Scientist: Which surface does this minibinder cover? The target is a response regulator receiver domain-containing protein from Roseobacteraceae.

Target sequence: MRRILVLDDEALIALDLAGVLEDEGFAVCGPYNSVDDALDAIDAHAPDGAILDVNLGQDKTSAPVADRLGQHDIPFAFLTGYEQIDEKLEERHRDRPRLGKPFDRTRIATLVRGMLGN

Starting binder: MRLTEEDIERILERAKRFIERNVDREVALVMSSEDGRVLVLEVEGRSAPLFSVKYENIEIGLRLRRDGKILDIYIWRDGRMRKFVLDLSEQ

Co-folded model of the target and the binder:
Amino acid sequence: MRRILVLDDEALIALDLAGVLEDEGFAVCGPYNSVDDALDAIDAHAPDGAILDVNLGQDKTSAPVADRLGQHDIPFAFLTGYEQIDEKLEERHRDRPRLGKPFDRTRIATLVRGMLGN
Amino acid sequence: MRLTEEDIERILERAKRFIERNVDREVALVMSSEDGRVLVLEVEGRSAPLFSVKYENIEIGLRLRRDGKILDIYIWRDGRMRKFVLDLSEQ
Repeated sequence: MRRILVLDDEALIALDLAGVLEDEGFAVCGPYNSVDDALDAIDAHAPDGAILDVNLGQDKTSAPVADRLGQHDIPFAFLTGYEQIDEKLEERHRDRPRLGKPFDRTRIATLVRGMLGN
Repeated sequence: MRLTEEDIERILERAKRFIERNVDREVALVMSSEDGRVLVLEVEGRSAPLFSVKYENIEIGLRLRRDGKILDIYIWRDGRMRKFVLDLSEQ
């Protein structure tokens, strides 16, 4: 069973995503709401992929988590709102898949399978 | 899986006890409307609708799995997540 790390500081969105992933046959690592917790989880659990919200509130982004996932060759995709913050992440992660909010089961399944090479 | 109002009350009471043991605060889970899908979490006299609620440094989320038998309880405290799995079919 593939494990997907979820990082999003909006709990209702994070729980909805976790439910969709589990219904699609994935195990969920998280959902986490902080960079430090997600970094520790990557080291401890070695997830097979990840979905990261770009903005984590209070001027924080998921960039450090994306960097760590890249260091471990773990595929990942971003969740984005209508606000695009590609400039904060563009040079290091500009080719990563992105999913807009709101999302549904089909869009999540397509995103995850795409990033895992299915 | 269709849950009766009585089933929902039992689930909320079990969840309430479990949450109180883990967050060191008095908690009440109260149904606020007749539709039975709006939950109110009260922490120290403050209330908010529940699928998640945030109070100070703690955020609590509940998710009932599709089988109606497993309740996932998420507690985020100071940026750290703990997940608990409550099997509602156990005594």

Colleague: The binder's strands lie across a helical face bearing the target's A11, L15, G19, E22 and D23, then over its G30 to S34 loop to acidic D37 and D40. All structures and outcomes here are computed predictions, not experimental measurements.

Scientist: Is the mutant with binder swaps R66K and M81Q favourable for binding?

Colleague: No, it's predicted to be very unfavourable. R66, in a loop, forms a salt bridge with target D23. M81, on strand 4, rests against target G30 and Y32 while its backbone hydrogen-bonds to target D37. Polar glutamine may suit that patch poorly, but the mutant has no reliable pose to inspect.

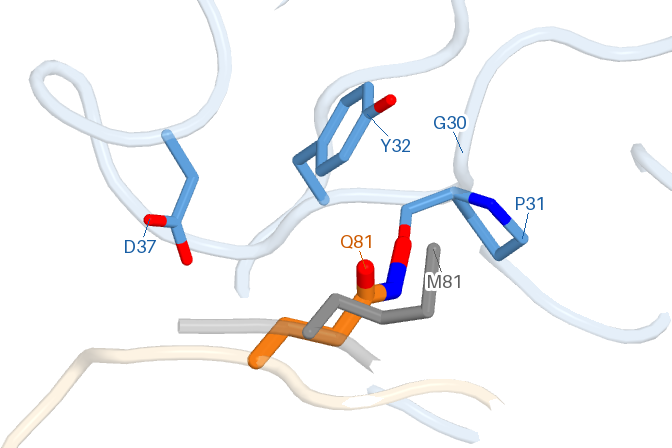
M81Q near target G30, P31, Y32 and D37, with the old side chain gray, the new one orange and target residues blue. In every panel, a dashed line is a polar contact in that particular model; a bond that most other predictions lack is treated as absent in the text.

Scientist: Do I75V and R80F compromise binding relative to the start?

Colleague: No, they bring a large predicted improvement, making this the incumbent, our best so far. Position 75, on strand 3, has no lasting target contact either way. On strand 4, F80 loses arginine's salt bridges to target D37 and D40 but still touches D37. Target D23 trades its bridge with binder R66 for a hydrogen bond to binder S47's backbone. Neither swap can take sole credit.

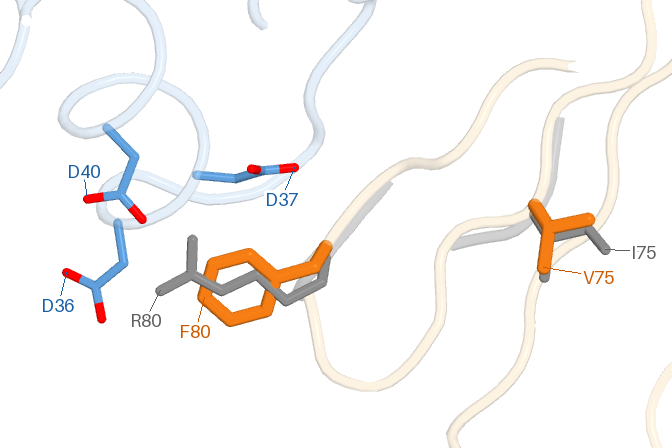
R80F and I75V, with target D36, D37 and D40.

Scientist: Building on that incumbent, is the S47G, M81Q mutant worse at binding?

Colleague: Yes, far worse in the prediction, with no dependable pose. Glycine removes the loop serine's hydroxyl, which bonds to target D23, and glutamine again replaces the methionine against target Y32. Either could matter.

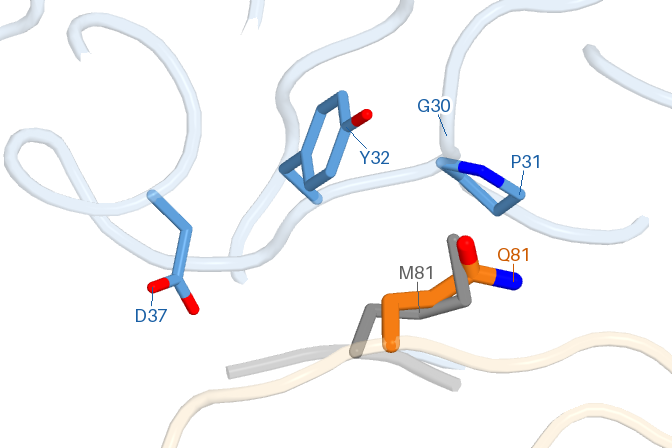
M81Q beside target G30, Y32 and D37.

Scientist: Do G61N and F80M make a better binder?

Colleague: No, a much worse one is predicted, and its placement is uncertain. G61, on strand 2, grazes target L15, so asparagine may crowd it. Methionine also replaces the ring against target D37.

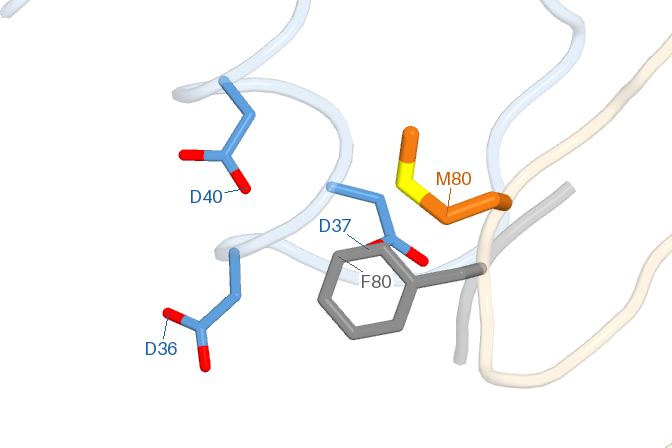
F80M beside target D36, D37 and D40.

Scientist: Are S47T and G79D favourable?

Colleague: No, they're computed to be strongly unfavourable, without a settled pose. Threonine adds a branch near target D23. G79's loop backbone bonds to target S34, and aspartate might strain that turn or repel nearby target acids.

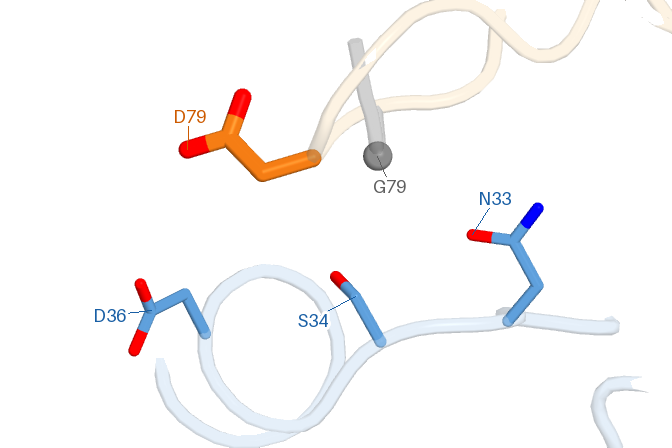
G79D laid onto the earlier pose, near target N33, S34 and D36.

Scientist: Do P49K and S52A compromise binding?

Colleague: Yes, severely, by prediction. On strand 1, P49 nestles against target L12, L15 and D16, while S52 skims target A11. Lysine may fit those leucines less well than compact proline, though no trustworthy pose shows it.

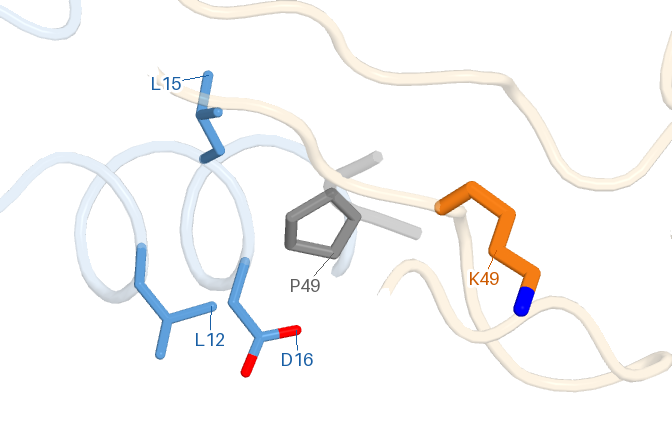
P49K laid onto the earlier pose, near target L12, L15 and D16.

Scientist: Is the F51W, L62A mutant worse than the incumbent?

Colleague: Yes, it's expected to be far worse, with no clear docking position. F51 on strand 1 and L62 on strand 2 only brush target L15, so their contacts explain little. The size changes might disturb the binder's own packing.

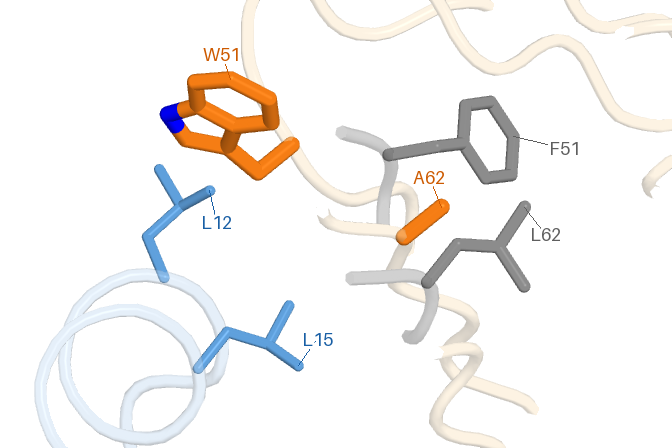
F51W and L62A, with target L12 and L15.

Scientist: Do L62F and W76F improve the binder?

Colleague: No, predicted binding is much worse and the pose unresolved. W76, on strand 3, lies against target L15 and N33 and hydrogen-bonds to target P31's backbone. Phenylalanine lacks that ring donor, and at 62 it adds bulk.

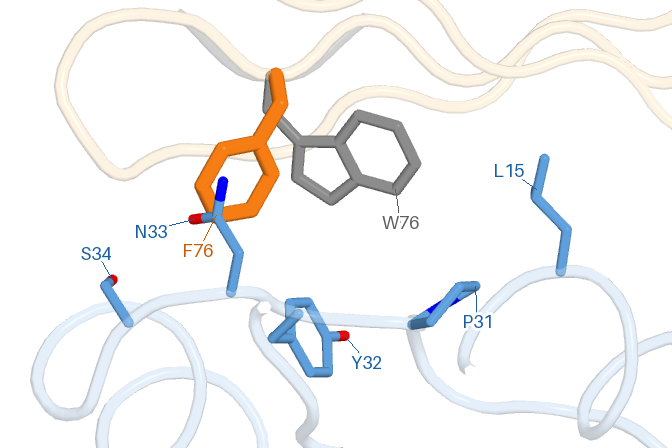
W76F laid onto the earlier pose, near target L15, P31 and N33.

Scientist: Is P49A with F51Y a favourable change?

Colleague: No, it's modelled as very unfavourable. A49 gives up proline's packing against target L12, L15 and D16, and Y51 only grazes those leucines. Binder R37 and L50 gain contacts on that patch, but hydrogen bonds from S47 to target D23 and from G79 to target S34 disappear, suggesting a shifted fit.

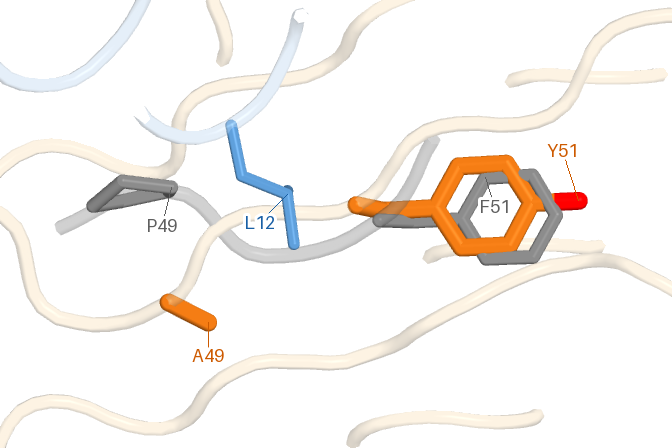
P49A and F51Y near target L12, with the old binder laid onto the new pose.

Scientist: Does P49A with R63Y compromise binding?

Colleague: Yes, the predicted loss is large, with no reliable pose. Besides the proline, this removes a strand 2 arginine that lies across target L15 and G19 and pairs with target E22. Tyrosine cannot supply that charge.

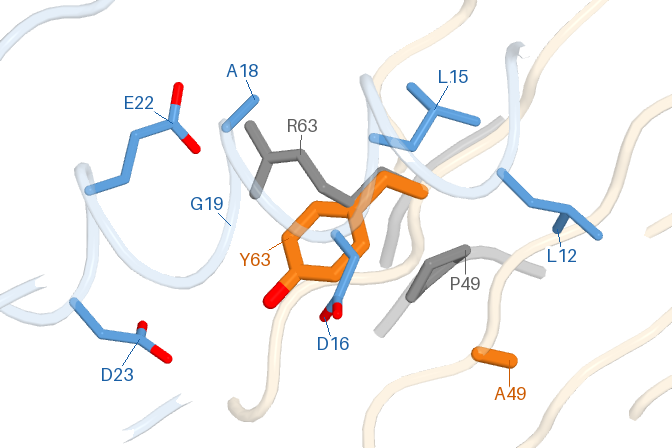
R63Y and P49A, with target L12, L15, G19 and E22.

Scientist: Is the E59N, R66Y mutant worse?

Colleague: Yes, far worse as computed, and it can't be placed with confidence. E59, on strand 2, touches target A11, while R66 sits near the target's positive R105. Removing that repulsion might seem helpful, so the contacts don't readily explain this.

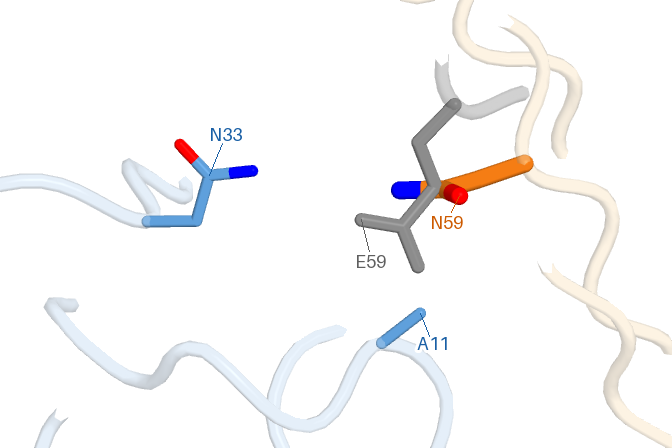
E59N beside target A11 and N33.

Scientist: Do R66Q and M81Y make a better binder?

Colleague: No, a far worse one is predicted. Q66 gains a hydrogen bond to target D23, and Y81 gains one to target G30's backbone while still touching target Y32. But the backbone bonds to target D37 and S34 go, as does F80's packing. The larger ring may displace this edge.

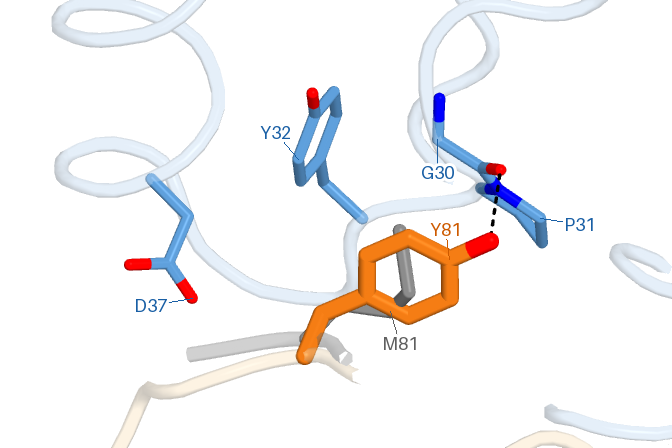
M81Y beside target G30, Y32 and D37.

Scientist: Is M81Y favourable alongside K83S?

Colleague: No, it's expected to be highly unfavourable. Y81 again bonds to target G30, with the same losses at target D37 and S34, and now leaves target Y32 too. On strand 4, serine also drops K83's salt bridge to target E22.

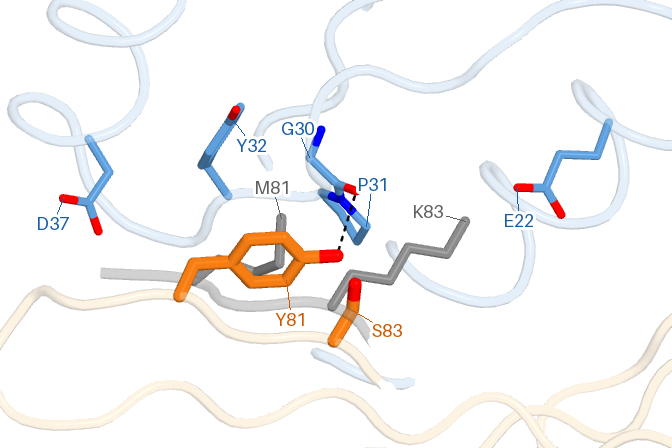
M81Y and K83S, with target E22, G30, Y32 and D37.

Scientist: Do L39M and W76Y compromise binding?

Colleague: Yes, heavily in the prediction, leaving the pose uncertain. Loop residue L39 meets target L12, and methionine changes that shape. Tyrosine can donate a hydrogen bond, but perhaps not where W76 reaches target P31.

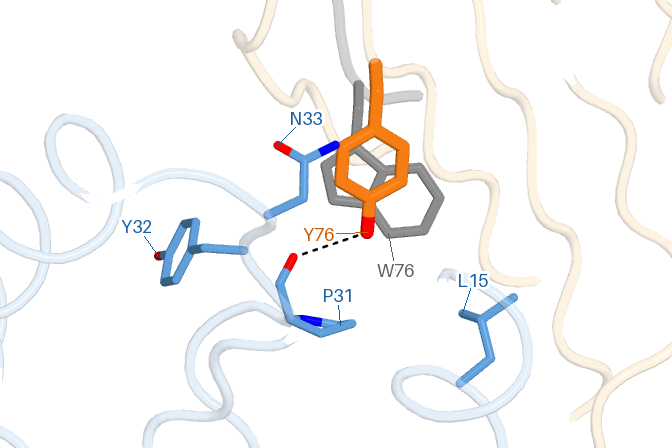
W76Y beside target L15, P31 and N33.

Scientist: Is the R46Y, G61A mutant worse than the incumbent?

Colleague: Yes, it's modelled as much worse, without a convincing pose. Tyrosine cannot keep loop residue R46's salt bridge to target D16, and even alanine may be too large beside target L15.

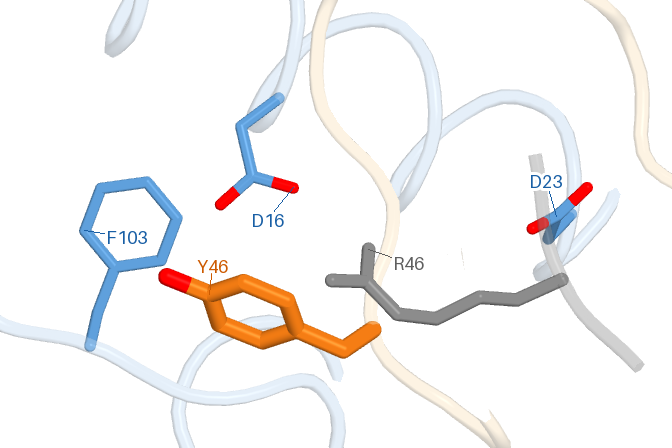
R46Y laid onto the earlier pose, near target D16, D23 and F103.

Scientist: Do L41K and F80K make a better binder?

Colleague: Yes, predicted binding improves, and this becomes the incumbent. K80 keeps the packing against target D37 and adds salt bridges to target D37 and D40, although R46 loses its bridge to target D16. Loop position 41 has no steady contact before or after. Charge pairing plausibly helps, but the starting arginine makes those bridges too, and L41K may contribute.

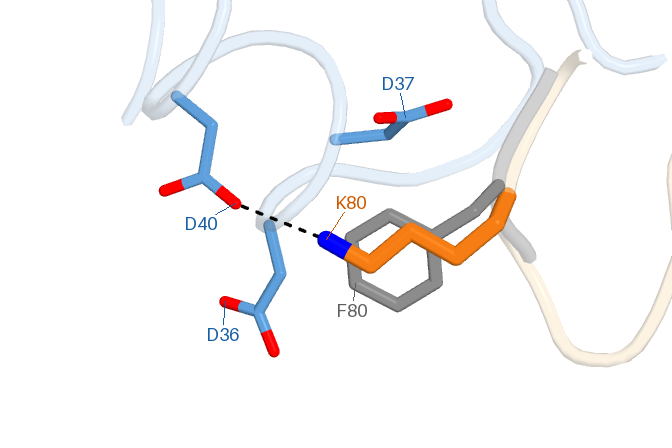
F80K beside target D36, D37 and D40.

Scientist: On that incumbent, are S47Y and M81N favourable?

Colleague: No, they're predicted to be very unfavourable. Y47 leans on target G19 and D23 without serine's hydrogen bonds. Shorter, polar N81 hardly reaches target G30 and Y32 and loses the backbone bond to target D37. Binder V38 and S52 replace L39 against target L12.

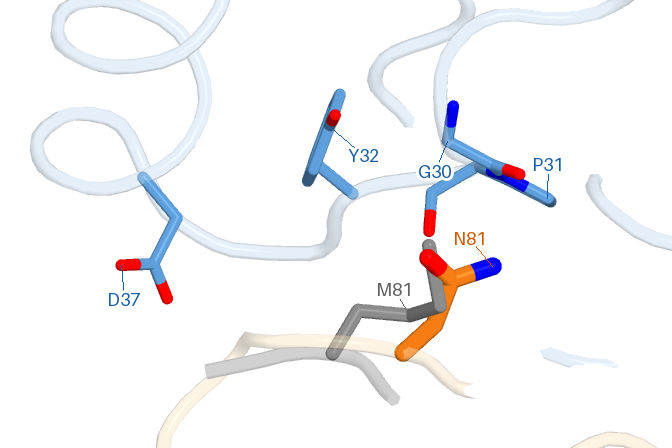
M81N beside target G30, Y32 and D37.

Scientist: Do G79H and M81V compromise binding?

Colleague: Yes, the computed loss is plain, though not drastic. H79 keeps the backbone bond to target S34 and adds packing there. V81 holds on to target Y32 and D37 but no longer reaches target G30, so it may be too short.

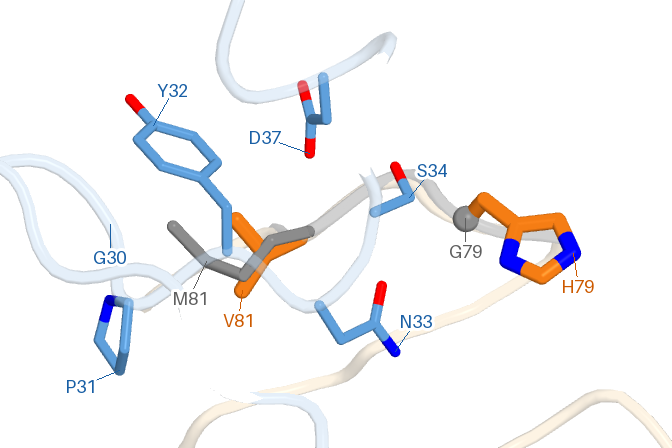
M81V and G79H, with target G30, Y32, S34 and D37.

Scientist: Is the L39Y, G61L mutant worse at binding?

Colleague: Yes, far worse by prediction, with no dependable pose. Both swaps add bulk, beside target L12 and L15 respectively. Crowding at 61 would also fit the asparagine and alanine mutants, though each carries another swap.

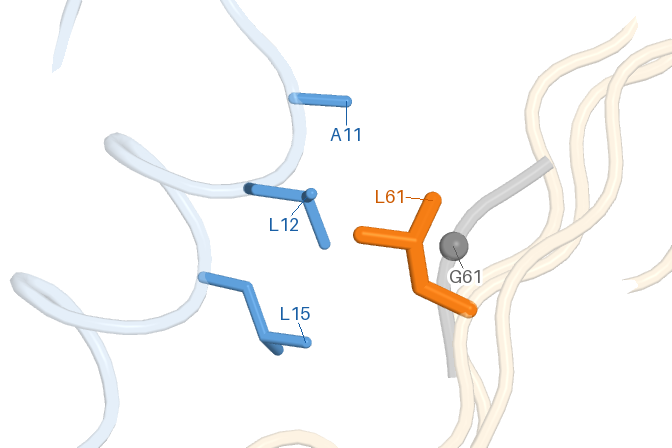
G61L beside target A11, L12 and L15.

Scientist: Which design is best overall?

Colleague: The one carrying L41K, I75V and R80K, predicted to bind far better than the start, with a confidently modelled interface.

Final binder: MRLTEEDIERILERAKRFIERNVDREVALVMSSEDGRVLVKEVEGRSAPLFSVKYENIEIGLRLRRDGKILDIYVWRDGKMRKFVLDLSEQ

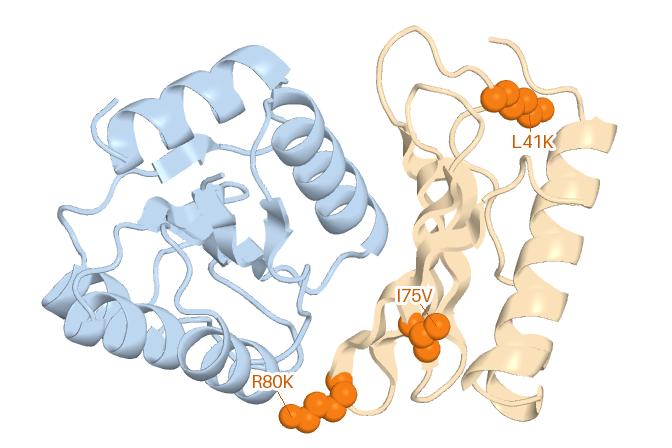
The final complex, with the target pale blue, the binder pale orange and side chains differing from the start as orange spheres.

Scientist: What does this target want from a binder?

Colleague: The predictions favour nonpolar packing on the target's L12 and L15, supplied by binder L39, P49 and Y74, with glycine at 61. They favour positive side chains facing acids: R63 and K83 at target E22, and K80 at target D37 and D40, although phenylalanine also serves at 80. The preferred hydrogen bonds run from S47 to target D23, from W76 to target P31, and from the backbones of G79 and M81 to target S34 and D37. Flexible, nonpolar M81 also suits target G30 and Y32.

Because the swaps come in pairs, these preferences are inferences. They argue against adding a side chain at 61, replacing S47, P49 or W76, or putting a polar, short or aromatic residue at 81.